Scientist: The target is a secreted protein from Verticillium, possibly just one domain of it.

Target sequence: MHVPTQLAVSLLAGLATADFYLWSGSCSTSSGLKFPLSVASNSGPCSGTVWKGDWGSNIMNTTDPCNKNAEYWYKRTGSGTYDLFRDLAGTRKVGNCKDGGRVVQTCGLTPIVCSMGRIGHCKTPTCNMKN

Starting antibody Fv, with heavy (H:) and light (L:) chains each numbered sequentially: VH: QVQLQQSGPGLVKPSGTLSLTCAVSGASISIGYYWSWVRQSPGRGLEWIGGIYSSGRTYYSPSLKSRVTMSVDQPKNQFSLHLTSVTAADTAVYYCARENSRFDYWGQGTLVTVSS VL: DIQLTQSPSSLSVSVGDRVTITCRASQALFGNIAWYQQKPGKAPKLLLYAADTLHSGVPSRFSGSGSGTDFTLTISSLQPEDFATYYCQHGLPLTFFGGGTKVEIK

All structures and outcomes here are computed predictions, not experimental measurements.

The first trial pairs H:Y34R with H:R102S. H:Tyr34 rests against the target's Lys52, and H:Arg102 forms a salt bridge with its Glu71. What happens?

Colleague: The pair is expected to hurt badly, and no reliable binding arrangement emerges. Placing a positive charge beside Lys52 could be responsible, as could removing the salt bridge.

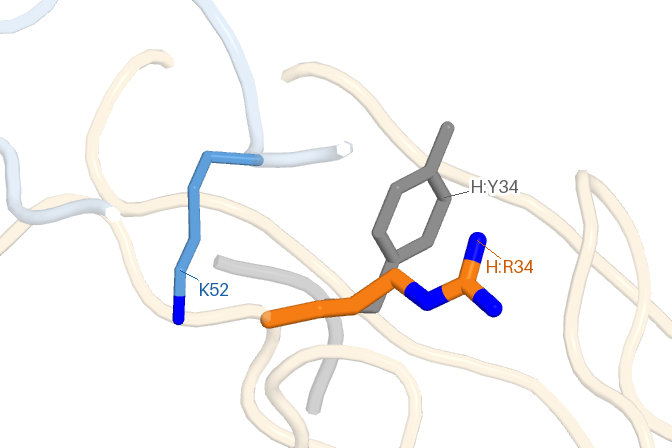
H:Y34R is shown near the target's Lys52, with the old side chain gray, the new one orange and target residues blue. The close-ups each come from a single predicted structure, whose polar contacts are dashed; the description keeps to bonds found in a majority of the models.

Scientist: What about H:Y59Q with L:P93H? H:Tyr59 touches the target's Phe35. L:Pro93 meets its Thr29, Leu33 and Phe35, and hydrogen-bonds through the backbone to Lys52.

Colleague: This is expected to hurt. The complex is too uncertain to assign new contacts, though both substitutions put more polar groups beside a hydrophobic patch.

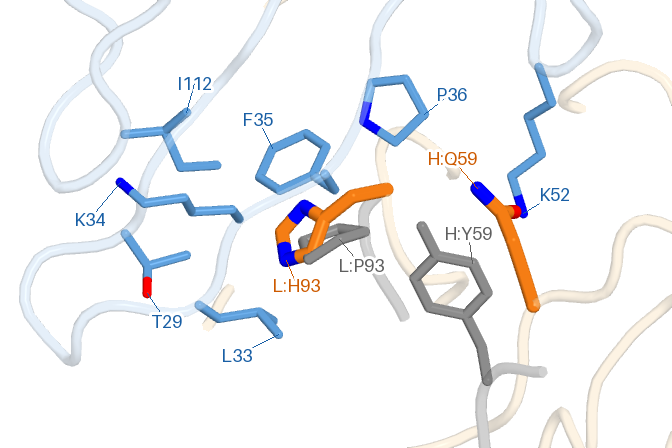
L:P93H and H:Y59Q are shown with target residues including Leu33, Phe35 and Lys52.

Scientist: Suppose L:P93G comes with L:L92M. Besides that proline's contacts, this involves L:Leu92, which lies against the target's Phe35, Leu37 and Lys52.

Colleague: Together they are expected to help greatly, and this design becomes the current lead. The antibody shifts position. L:Met92 meets the target's Leu37 and Leu109, L:Gly93 only grazes the surface, and H:Tyr53, H:Ser55 and H:Arg57 gain contacts with its Asp54. A more flexible CDR-L3 may permit a better fit, but neither substitution can take the credit alone.

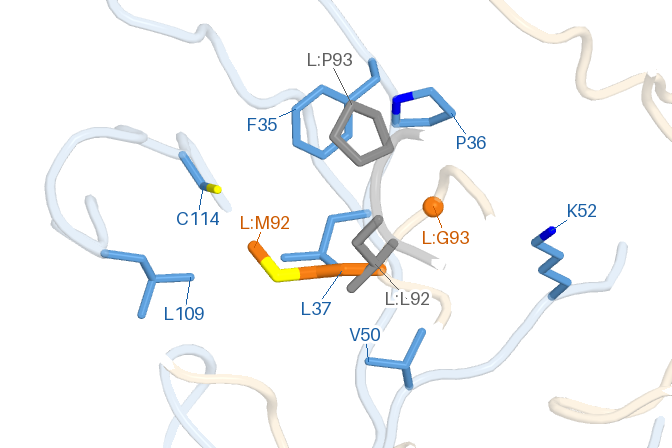
L:L92M and L:P93G are shown with target residues including Phe35, Leu37, Lys52 and Leu109.

Scientist: And H:Y34R by itself on that lead, replacing the tyrosine beside the target's Lys52?

Colleague: It is expected to hurt severely, again leaving no dependable model of the complex. Arginine alone does the damage here, plausibly because its long, positive side chain repels the lysine.

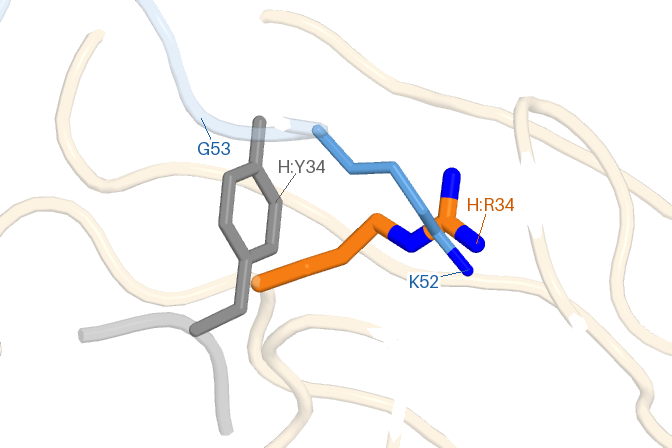
H:Y34R is shown beside the target's Lys52 and Gly53.

Scientist: How does L:Q27F fare? The glutamine hydrogen-bonds to the backbone of the target's Leu109 and touches its Ile112.

Colleague: That substitution is expected to help, and it joins the current lead. L:Phe27 settles against the target's Pro111 and Ile112, while L:Leu29 gains contact with Gly108 and Ile112. Covering this nonpolar surface seems to outweigh losing both the hydrogen bond and the H:Arg102 salt bridge to the target's Glu71.

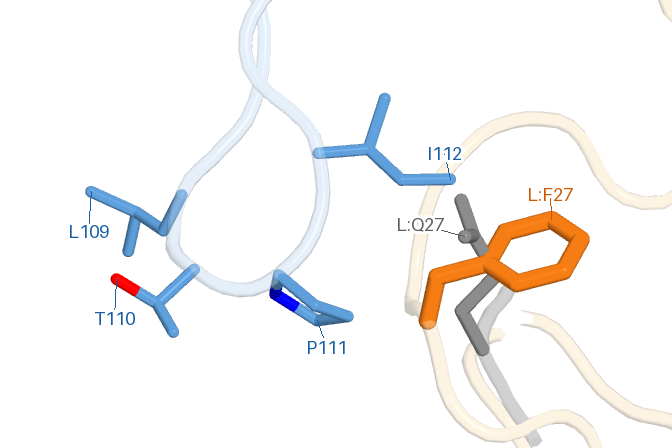
L:Q27F is shown with the target's Leu109, Thr110, Pro111 and Ile112.

Scientist: Next is L:M92W. In the current lead, the methionine sits against the target's Phe35 and Leu37.

Colleague: Tryptophan is expected to hurt. It keeps those partners and also reaches the target's Cys27 and Ile112, but L:Leu29 loses its contacts and L:Asp1 loses a hydrogen bond to the target's Ser30. The rigid ring may push neighboring parts of the light chain away.

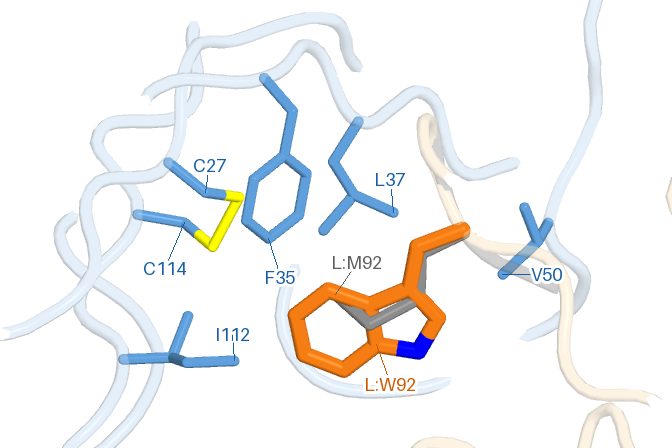
L:M92W is shown with target residues including Cys27, Phe35, Leu37 and Ile112.

Scientist: What about L:L29Q with L:L94Y? L:Leu29 touches the target's Gly108 and Ile112, and L:Leu94 touches its Phe35.

Colleague: The combination is expected to hurt. L:Gln29 finds no lasting partner, while L:Tyr94 spans the target's Phe35 and Pro36, and the light chain's N-terminus loses contacts. Giving up the hydrophobic side chain at L:29 is a plausible cost, but the tyrosine may contribute too.

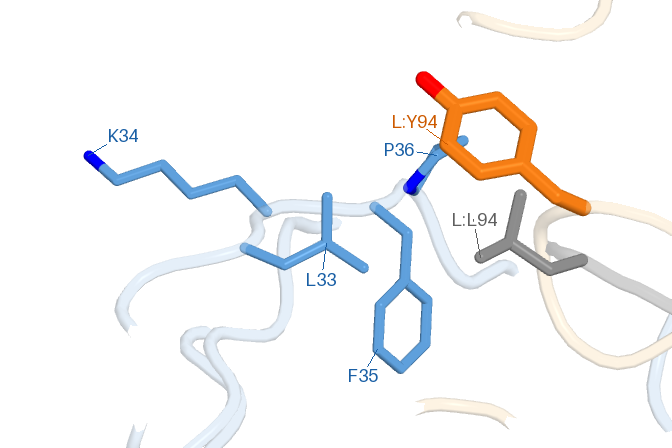
L:L94Y is shown with the target's Leu33, Lys34, Phe35 and Pro36.

Scientist: Then take L:L94Y with L:G93P. The leucine meets the target's Phe35, and the glycine shares a backbone-to-backbone hydrogen bond with its Pro36.

Colleague: These are also expected to hurt. Both new residues touch the target's Pro36, and the proline's backbone bonds to Lys52. Proline has no amide hydrogen, so it cannot keep the glycine's bond to Pro36. Still, the same N-terminal contacts vanish in both trials containing L:Tyr94, which casts suspicion on its bulk.

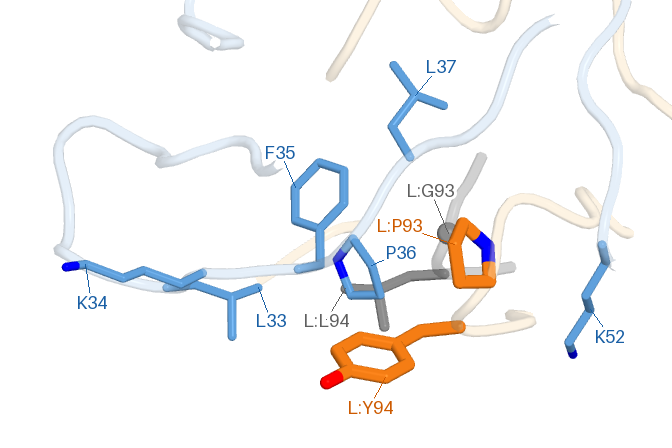
L:G93P and L:L94Y are shown with target residues including Phe35, Pro36 and Lys52.

Scientist: What does H:Y59Q do alone? That tyrosine now leans on the target's Pro36.

Colleague: It is expected to make little difference, so the current lead stays. Glutamine only brushes the target's Pro36 and Lys52, while H:Asn100 and H:Ser101 gain contacts. The ring seems dispensable here. That hints at L:P93H as the problem in the earlier pair, although the background differs.

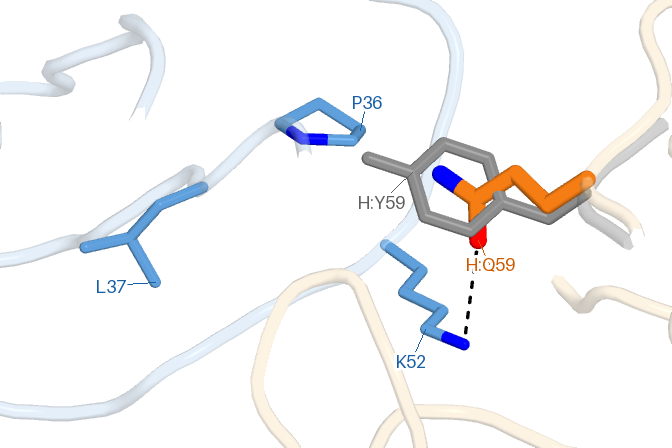
H:Y59Q is shown with the target's Pro36, Leu37 and Lys52.

Scientist: Consider H:Y53A with L:G93E. H:Tyr53 covers the target's Gly53 and Asp54 and bonds to its Ile59 backbone, while L:Gly93 has the bond to Pro36.

Colleague: The expected result is about level with the current lead, and neither is kept. The antibody repositions. L:Glu93 touches the target's Pro36 and Leu37 and hydrogen-bonds to Ser38 and Lys52. H:Ala53 still meets Asp54, but H:Arg57 loses its salt bridge there. Gains and losses may cancel, and glycine is evidently not the only workable residue at L:93.

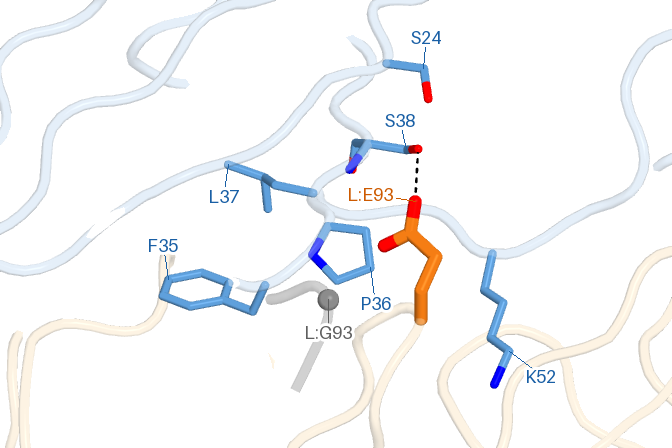
L:G93E is shown with target residues including Pro36, Leu37, Ser38 and Lys52.

Scientist: How about H:N100S and L:Y49D? H:Asn100 hydrogen-bonds to the target's Asn61, and L:Tyr49 just skims its Lys68 and Asn69.

Colleague: Expect these to hurt. H:Ser100 scarcely reaches Asn61, L:Asp49 makes no stable contact, and H:Arg102 loses its bond to the target's Thr63. Serine may be too short, and the aspartate gains no salt bridge to compensate, but their effects cannot be separated.

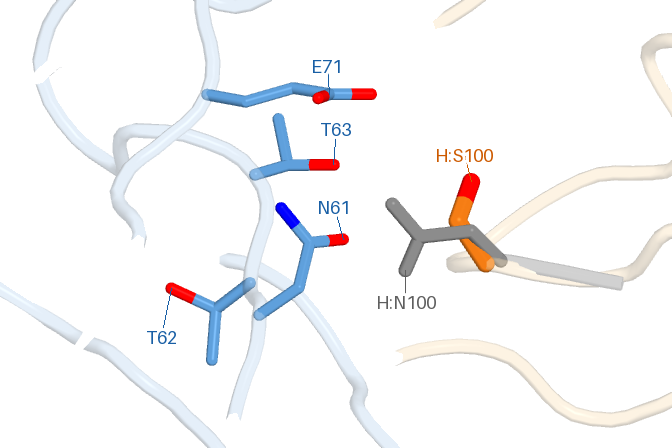
H:N100S is shown with the target's Asn61, Thr62, Thr63 and Glu71.

Scientist: What if L:L94S replaces the leucine against the target's Phe35?

Colleague: It is expected to hurt. Serine makes only faint contact with the ring, and L:Asp1, L:Ile2 and L:Leu29 also lose contacts. Given the tyrosine trials, a medium-sized hydrophobic side chain seems the best match here.

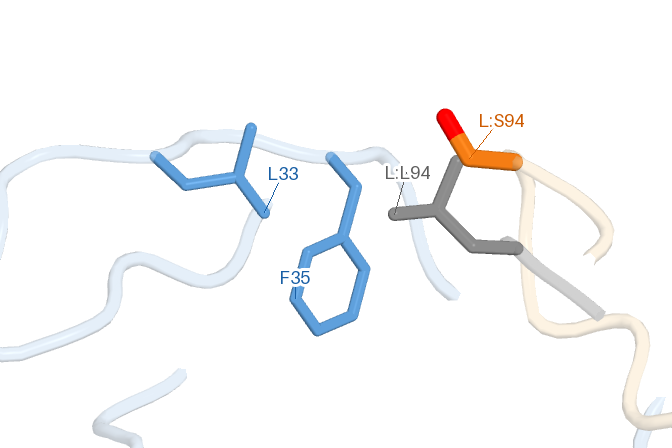
L:L94S is shown with the target's Leu33 and Phe35.

Scientist: And H:S55L with L:F30L? H:Ser55 hydrogen-bonds to the target's Asp54, and L:Phe30 nestles among its Leu37, Val39, Cys46, Ser47 and Val50.

Colleague: This pair is expected to hurt as well. H:Leu55 cannot make that hydrogen bond and hardly meets Asp54. L:Leu30 picks up the target's Leu109 but lets go of Val39 and Cys46. Either the lost polar partner or the less completely filled pocket could explain it.

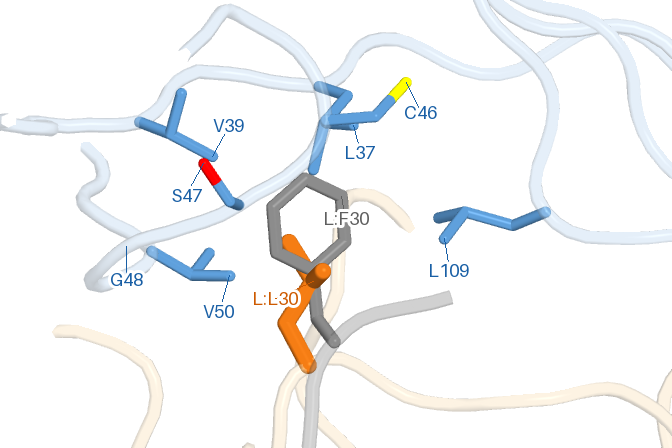
L:F30L is shown with target residues including Leu37, Val39, Cys46 and Val50.

Scientist: What about H:G32S with H:Y34S? H:Gly32 lies loosely near the target's Ile59, Asn61 and Trp73, and H:Tyr34 rests on its Lys52.

Colleague: They are expected to help, and both enter the current lead. H:Ser32 hydrogen-bonds to the target's Ser57 and to the backbones of Asp54 and Ile59, and touches Met60. H:Ser34 still meets Lys52, which gains contacts from H:Tyr53 and H:Asn100. Removing the ring may let the loop draw close enough for those bonds, though neither substitution is tested alone.

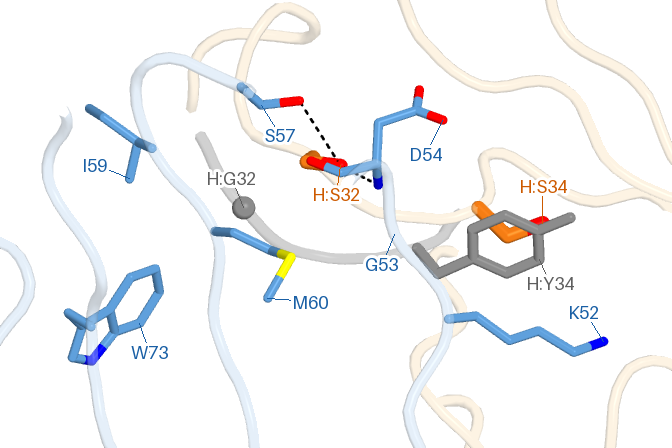
H:G32S and H:Y34S are shown with target residues including Lys52, Asp54, Ser57, Ile59 and Met60.

Scientist: Which design comes out best overall?

Colleague: That one, carrying H:G32S, H:Y34S, L:Q27F, L:L92M and L:P93G. It is predicted to be far better than the start, with a confidently modelled interface.

Final sequence: VH: QVQLQQSGPGLVKPSGTLSLTCAVSGASISISYSWSWVRQSPGRGLEWIGGIYSSGRTYYSPSLKSRVTMSVDQPKNQFSLHLTSVTAADTAVYYCARENSRFDYWGQGTLVTVSS VL: DIQLTQSPSSLSVSVGDRVTITCRASFALFGNIAWYQQKPGKAPKLLLYAADTLHSGVPSRFSGSGSGTDFTLTISSLQPEDFATYYCQHGMGLTFFGGGTKVEIK

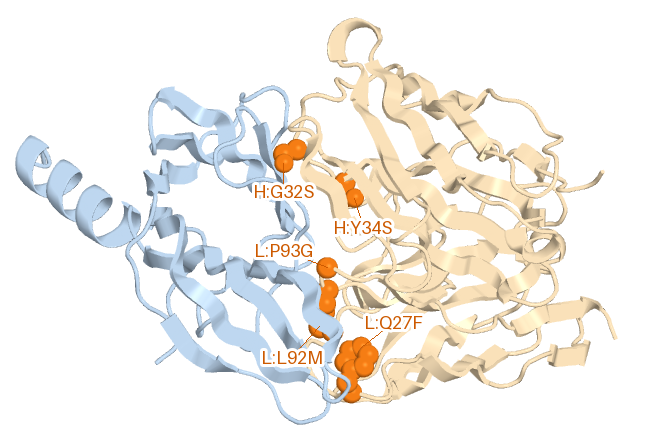
The whole final complex is shown with the target pale blue, the binder pale orange and the side chains that differ from the start as orange spheres.

Scientist: So what does this target want from a binder?

Colleague: The predictions favor a hydrophobic light-chain surface. That means phenylalanine at L:27 against the target's Pro111 and Ile112, and probably another at L:30 among its Leu37, Val39 and Val50. It also means medium-sized nonpolar residues at L:92 and L:94 around its Phe35, with glycine a good neighbor at L:93.

For the heavy chain, they favor mostly polar partners. H:Glu99 forms a salt bridge with the target's Lys52, beside a small, neutral H:Ser34. H:Ser32 bonds along the target's Asp54 to Ile59 stretch, H:Ser55 and H:Arg57 engage its Asp54, and H:Asn100 reaches its Asn61. Support for these comes from contacts and paired substitutions, so it is less direct.

Above all, the predictions argue against arginine at H:34, next to the target's Lys52. They also disfavor tryptophan at L:92, serine at L:94 and, less certainly, tyrosine at L:94.